The target was the iron-sulfur cluster assembly protein CyaY from Sutterella.

Target sequence: MDKDTEFLTMAEAEMASLENWLEEAGDDFDCSRSGNVLTIELDSGEQVVVNIQTPMHEIWCASRFGGHHFSWREGAWRDSRTDRTLEDMIAEALRKLGGRI

Starting binder: SEEERAEAERARRVREEAIRRAEAGEDVTYIDDDGNEVTMTAEELRKLLELMESRAEFYRAVYKALGAENADEIAEIDAAFFIYDMLGQGRILN

Predicted starting complex, target first:
Amino acid sequence: MDKDTEFLTMAEAEMASLENWLEEAGDDFDCSRSGNVLTIELDSGEQVVVNIQTPMHEIWCASRFGGHHFSWREGAWRDSRTDRTLEDMIAEALRKLGGRI
Amino acid sequence: SEEERAEAERARRVREEAIRRAEAGEDVTYIDDDGNEVTMTAEELRKLLELMESRAEFYRAVYKALGAENADEIAEIDAAFFIYDMLGQGRILN
């Protein structure tokens, strides 16, 4: 299996895990998926975007406050700058936007 | 944080230096993450900068759609870090 296919398999699993996590977190978050983009929308209309970036083997997560890149390292999808995990940083972004999580 | 701001400034300087060298036809030699000396030719550097600009345009559009007041600045910082990381986080030797 080539590196791009291995990455995509892992990235798709992470996207599915994120959708399930956010559905279980409550009714506050509307998740929609279009291609490589997962959009998480709050009732306010504020959004967090999670995007698979296959050429770099990274997942990008962004809000109006900025964005971060994550790669698979040490058993998790970790931020290139801080070692924080993708889920932790999504939760932080959602809280800053007024979400209950 | 103060550390994050300082690193962003270093990344901006590395991006500016990369642009200068590409325009001047100068190679860049840096220490990669494994500790090896690597030389990127001016042509390779120009191609890297073209990729950086394409990514920056995409990020800028997304940040604007998300309602970021400083979309251009955020996208510029993201682009600078791309170059910074590709050039050994600024461990330039020449």
């Amino acid at each position: 299996m080539d590196k791009d296919t291995e990455f995509l398999t892992m990235a798709e699993a992470e996207m599915a895990s994120l959708e399930n996590w956010l559905e279980e977190a409550g009714d506050d978050f509307d998740c929609s998926r279009s291609g490589n983009v997962l959009t998480i929308e709050l009732d306010s209309g504020e959004q967090v975007v999670v995007n698979i970036q296959t050429p770099m083997h990274e997942i990008w997560c962004a809000s109006r406050f900025g964005g971060h890149h994550f790669s698979w390292r040490e058993g998790a999808w970790r931020d290139s700058r801080t070692d924080r995990t993708l889920e932790d940083m999504i939760a932080e972004a959602l809280r800053k936007l007024g979400g209950r999580i | 944080s103060e550390e994050e701001r300082a690193e962003a400034e270093r990344a901006r300087r590395v991006r500016e230096e990369a642009i200068r060298r590409a325009e001047a036809g100068e190679d860049v030699t840096y220490i990669d993450d494994d500790g090896n000396e690597v030389t990127m030719t001016a042509e390779e550097l120009r191609k890297l900068l073209e990729l950086m600009e394409s990514r920056a345009e995409f990020y800028r559009a997304v940040y604007k759609a998300l309602g970021a007041e400083n979309a251009d600045e955020i996208a510029e910082i993201d682009a600078a870090f791309f170059i910074y990381d590709m050039l050994g986080q600024g461990r330039i030797l020449n």

All structures and outcomes here came from computation, and none was measured experimentally.

In trial 1, the model indicated that p.Phe58Tyr with p.Gly67Met likely diminished binding. In the starting design, the first running best, binder Phe58 (helix 2) lay against target Trp60, and loop residue Gly67 grazed target Arg64. The mutant could not be placed reliably, so neither mutation could be singled out.

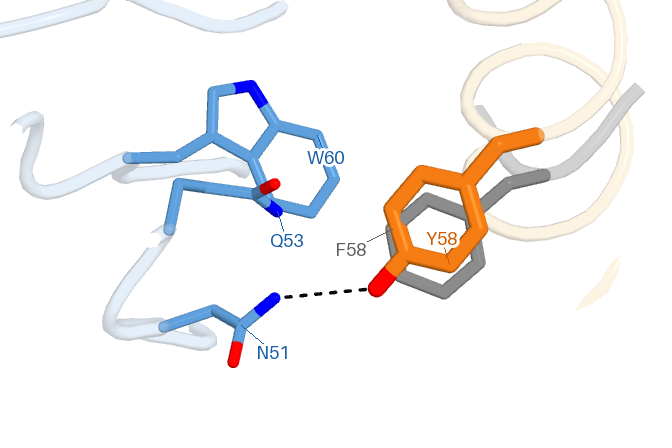
Close-up of p.Phe58Tyr near target Asn51, Gln53 and Trp60, with the old side chain gray, the new one orange and target residues blue. Only one of the repeated predictions is pictured each time, with dashes for its possible hydrogen bonds; the description keeps to bonds found in a majority of the models.

The trial 2 variant, p.Gly67Ala with p.Phe81His, was predicted to bind less tightly than the running best. Alanine skimmed target Arg64 as glycine had, and histidine in helix 3 still met target Arg81. These contacts did not explain the decline, though both pairs that replaced binder Gly67 fared poorly, perhaps because the loop needed glycine's flexibility.

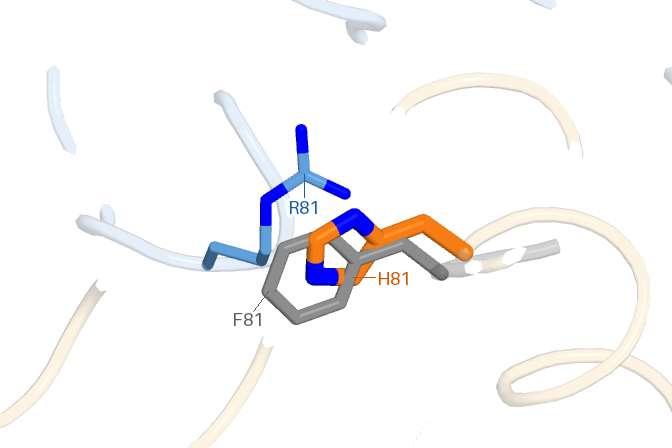
p.Phe81His beside target Arg81.

With p.Tyr63Met in trial 3, predicted binding stayed put. Binder Tyr63 (helix 2) had rested on target Trp60, Ala62, Gly66 and Gly67, hydrogen bonding to the backbone of the last. Methionine lost that bond but reached target Trp60, Arg64 and Gly66, so a flexible nonpolar chain seemed an adequate substitute.

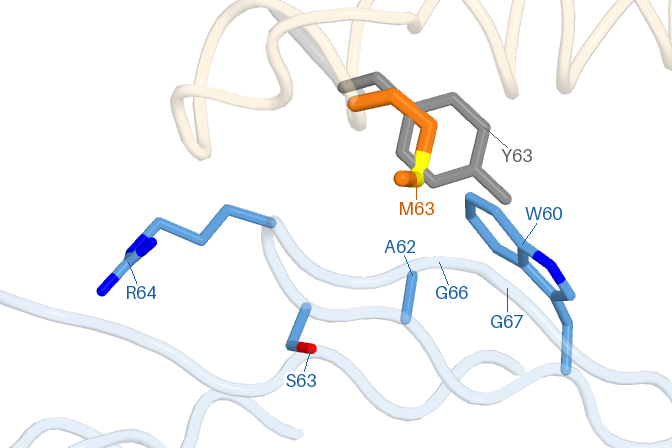
p.Tyr63Met with target Trp60, Ala62, Arg64, Gly66 and Gly67.

In trial 4's p.Leu66Ala variant, modelled recognition of the target was far poorer. Binder Leu66 (helix 2) had nestled among target Gln47, Ala62, Ser63 and Arg64, and with alanine no dependable binding mode emerged. A methyl group was probably too small to fill this site.

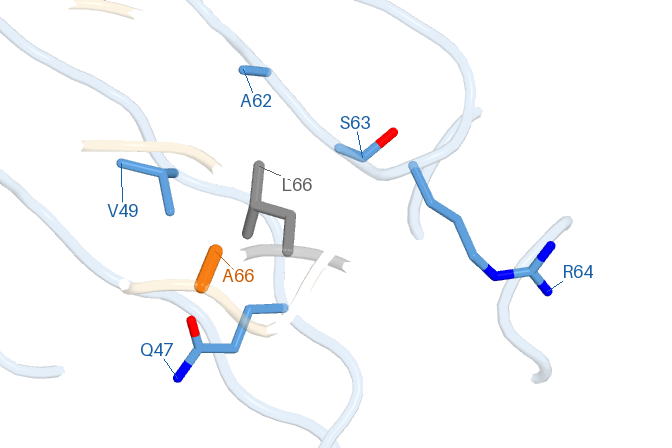
p.Leu66Ala among target Gln47, Val49, Ala62, Ser63 and Arg64.

The trial 5 mutant, p.Tyr63Trp with p.Ala68Asp, was expected to bind far less avidly than the running best. Binder Tyr63 had covered the target's Trp60 patch and loop residue Ala68 had touched target Arg64, but the mutant's placement was uncertain. The larger ring may have crowded the surface, or the aspartate may have been costly to bury.

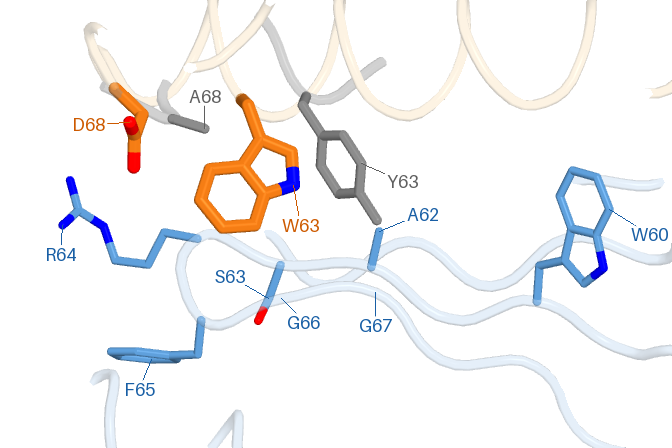
p.Tyr63Trp and p.Ala68Asp near target Trp60, Ala62, Arg64 and Gly66.

With p.Tyr59His introduced in trial 6, predicted affinity rose, and this became the running best. Histidine in helix 2 kept tyrosine's hydrogen bond to target Gln53 and its contact with target Trp60, but gave up target His69. Binder Arg55 now reached that histidine and formed a salt bridge with target Glu58. The smaller polar ring may have suited the space better.

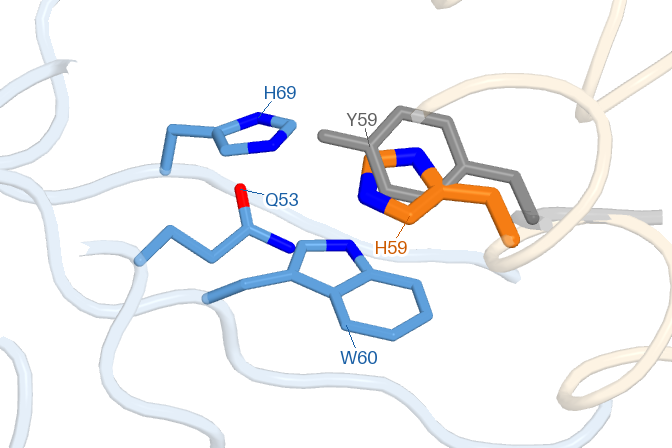
p.Tyr59His with target Gln53, Trp60 and His69.

According to the model, p.Tyr63Thr with p.Phe82Thr in trial 7 likely had little effect on binding. Neither threonine held a lasting contact, whereas binder Tyr63 had covered the target's Trp60 patch and Phe82 (helix 3) had met target Met56. The binder shifted, its Ser54 engaging target Gln53 and Pro55 while its Arg55 left target Glu58 and His69. The new arrangement may have offset the lost rings.

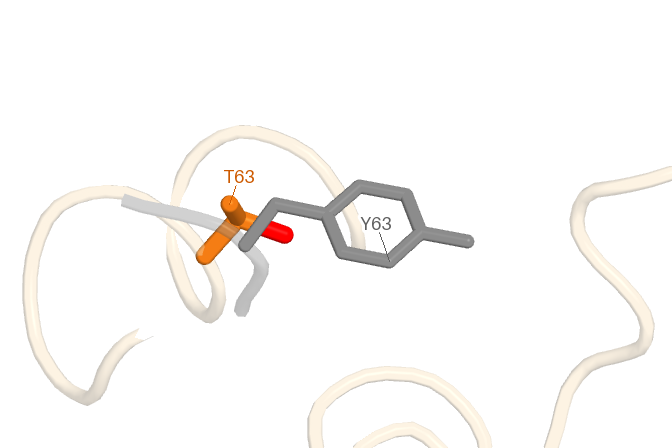
p.Tyr63Thr, with the old binder overlaid on the new pose and no target residue near enough to draw.

Trial 8's p.Leu51Glu variant was predicted to bind about as tightly as the running best. Binder Leu51 (helix 2) had leaned on target Met56, while glutamate only brushed target Pro55. Tolerance of a charge suggested an exposed position at the rim.

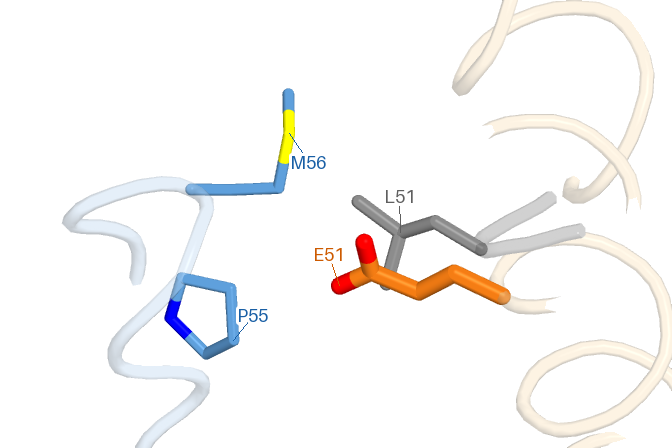
p.Leu51Glu beside target Pro55 and Met56.

For p.Arg55Ala with p.Leu66Met in trial 9, computed binding went down sharply. Alanine in helix 2 lost arginine's salt bridge to target Glu58 and hydrogen bond to target His69, merely grazing target Gln53. Methionine kept leucine's target neighbors except Val49, and binder Asp85 lost its salt bridge with target Arg81. Either the shortened side chain at 55 or a poorer fit at 66 could have been responsible.

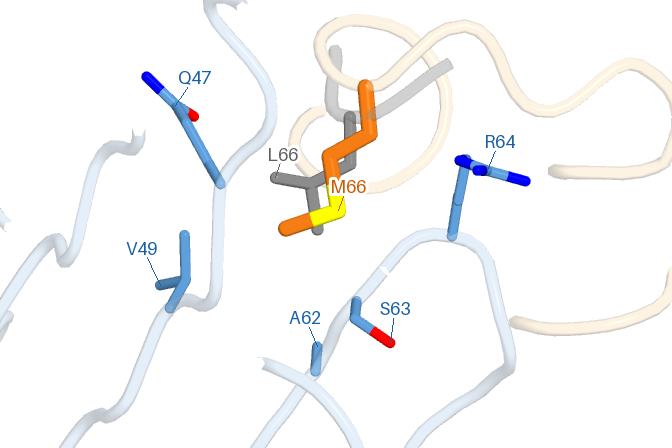
p.Leu66Met among target Gln47, Val49, Ala62, Ser63 and Arg64.

In the p.Ala68Val variant of trial 10, predicted recognition was intact. Valine touched target Arg64 as alanine had, while binder Tyr63 traded its hydrogen bond to the target Gly67 backbone for one to target Trp60. The loop apparently had room for extra bulk but gained nothing from it.

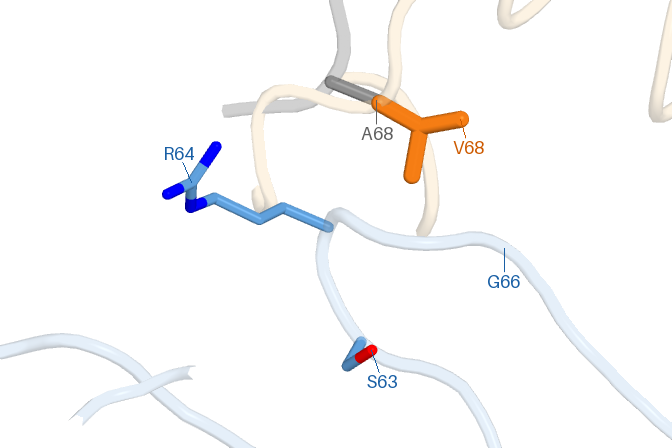
p.Ala68Val near target Ser63, Arg64 and Gly66.

Trial 11's mutant, p.Val62Ile with p.Phe82Met, was expected to bind much as the running best did. Isoleucine in helix 2 retained valine's contact with target Trp60 but not target Val49. Methionine met target His69 where phenylalanine had met target Met56, which binder Met52 now covered. These nonpolar exchanges seemed roughly even.

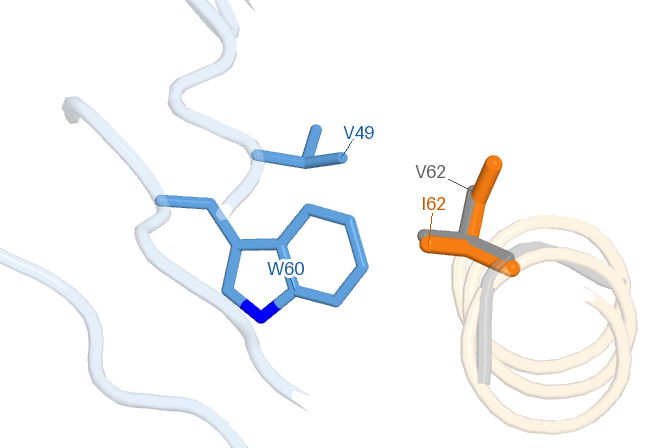
p.Val62Ile with target Val49 and Trp60.

Once p.Ile74Thr and p.Phe82Met were introduced in trial 12, modelled affinity rose, giving a new running best. Threonine in helix 3 only skimmed target Gly66, where isoleucine had sat snugly, and methionine again met target His69 instead of Met56. Binder Arg55 moved from target Glu58 and His69 to lie along Gln53 and hydrogen bond with Asn51. Because p.Phe82Met had also appeared in a neutral pair, threonine may have mattered, but neither mutation was tested alone.

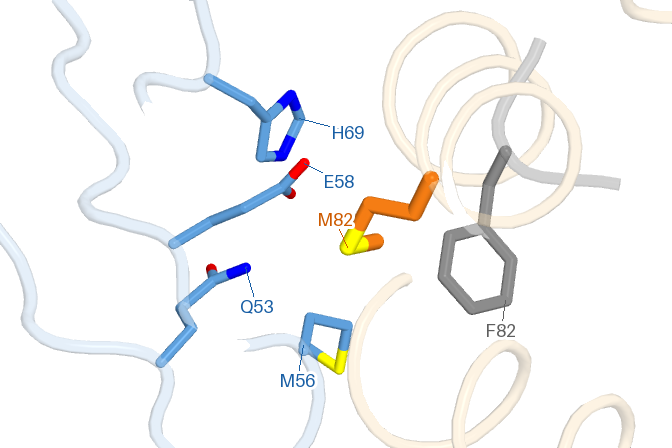
p.Phe82Met near target Gln53, Met56, Glu58 and His69.

By the model's account, p.Glu4Leu with p.Phe81Tyr in trial 13 likely enhanced binding greatly, and the pair was carried forward. Binder Glu4 (helix 1) had made no lasting contact, whereas leucine lightly touched target Arg81. Tyrosine lay against that arginine as phenylalanine had, and binder Glu7 regained a salt bridge to it. Binder Tyr63 also added a hydrogen bond to target Trp60. Better enclosure of the arginine was a plausible cause, though the credit could not be divided.

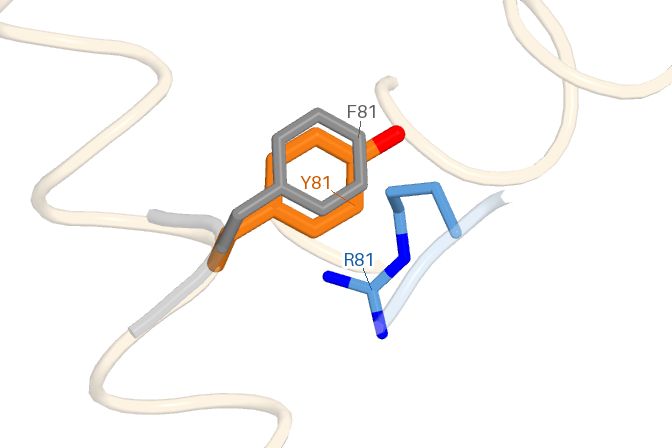
p.Phe81Tyr beside target Arg81.

In trial 14, the p.Arg55Met and p.Asp85Thr variant was predicted to bind about as tightly as the running best. Methionine lost arginine's hydrogen bond to target Asn51 but kept target Gln53 and Met56 and added Pro55. Threonine in helix 3 gave up aspartate's salt bridge with target Arg81, and also its unfavorable proximity to target Glu58, which binder Tyr81 now hydrogen bonded after leaving the arginine. Gains and losses may have cancelled.

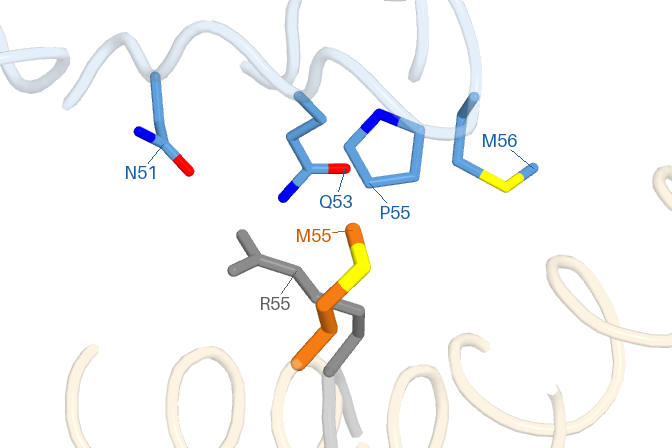
p.Arg55Met with target Asn51, Gln53, Pro55 and Met56.

With p.Arg55Met and p.Ala68Val in trial 15, computed binding stayed level. Methionine again lay across target Gln53, Pro55 and Met56, and valine added target Gly66 to alanine's contact with Arg64. However, binder Leu66 lost target Arg64 and binder Tyr63 lost its bond to the target backbone, perhaps offsetting the added contact.

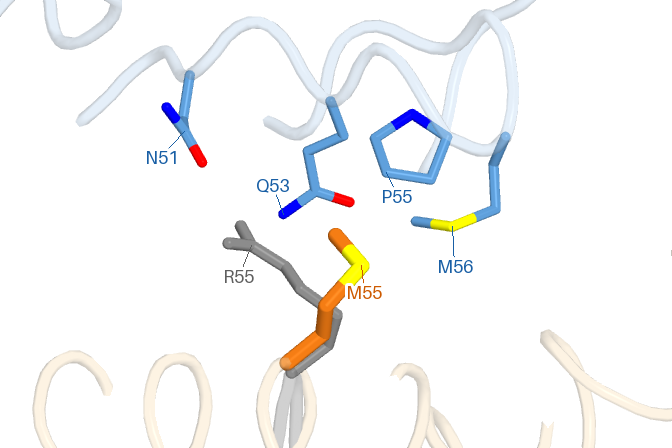
p.Arg55Met near target Asn51, Gln53, Pro55 and Met56.

In trial 16's variant, p.Ala68Val with p.Met86Leu, modelled recognition was preserved. Leucine in helix 3 reached target Met56, where methionine had made no lasting contact. Valine stayed on target Arg64, with the same losses at binder Tyr63 and Leu66 as in trial 15, so contacts seemed to be traded without net benefit.

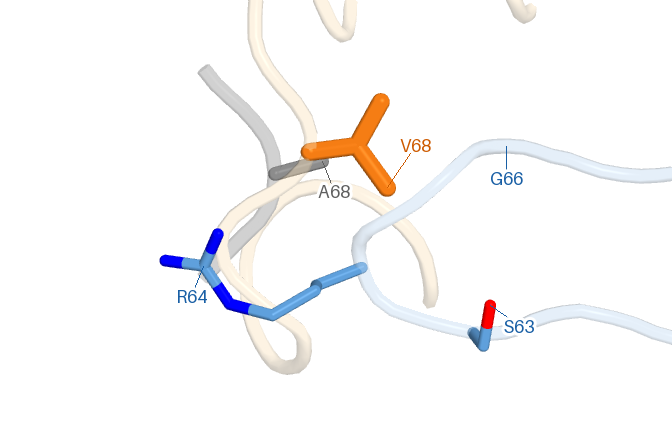
p.Ala68Val with target Ser63, Arg64 and Gly66.

The p.Arg55Met mutant of trial 17 was expected to bind about as avidly as the running best. Methionine kept arginine's contacts with target Gln53 and Met56 without the hydrogen bond to target Asn51. In this background, a long side chain appeared sufficient even without a charge.

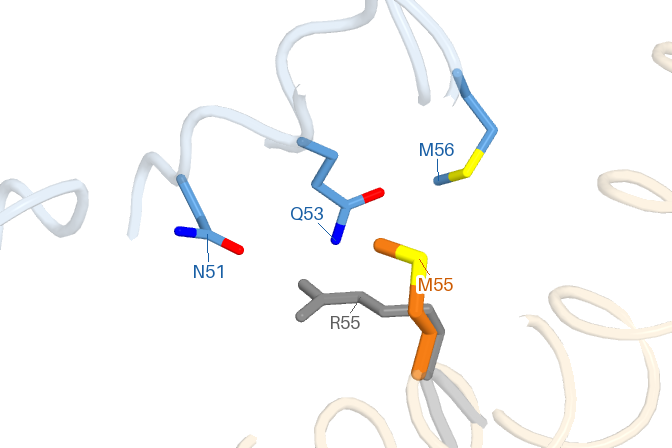
p.Arg55Met beside target Asn51, Gln53 and Met56.

The best design overall came from trial 13 and carried p.Glu4Leu, p.Tyr59His, p.Ile74Thr, p.Phe81Tyr and p.Phe82Met. It was predicted to bind far better than the starting design, with a confidently modelled interface.

Final binder: SEELRAEAERARRVREEAIRRAEAGEDVTYIDDDGNEVTMTAEELRKLLELMESRAEFHRAVYKALGAENADETAEIDAAYMIYDMLGQGRILN

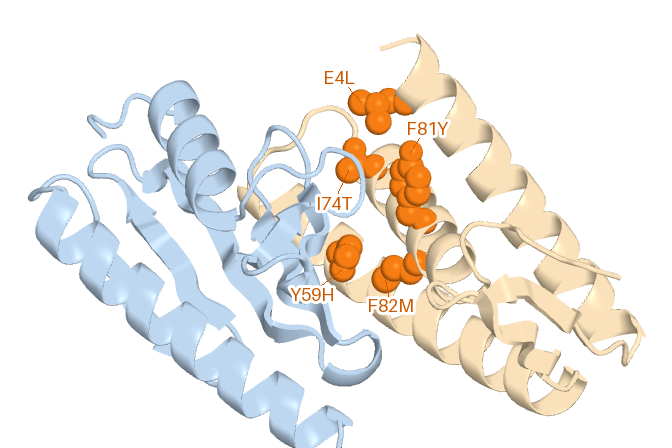
The whole final complex, with the target pale blue, the binder pale orange and side chains that differ from the start as orange spheres.

The predictions favored a binder whose helix 2 covered the target's strands with mostly nonpolar side chains. Leucine at binder position 66 filled the site between target Gln47, Val49 and Ala62 to Arg64, while binder Phe58, Val62 and Tyr63 surrounded target Trp60, with methionine an acceptable alternative at 63. Position 59 did better with histidine than tyrosine, keeping the hydrogen bond to target Gln53, and position 55 accepted a long arginine or methionine. Target Arg81 was held by binder Tyr81 and the acidic Glu7 and Asp85, though the last could be replaced alongside p.Arg55Met. Leu4, Thr74 and Met82 each arrived in a favored pair, so their individual value remained unknown.

The clearest change to avoid was shrinking binder Leu66 to alanine. The predictions also disfavored both pairs that replaced binder Gly67, tryptophan at 63 combined with aspartate at 68, and alanine at 55 combined with methionine at 66.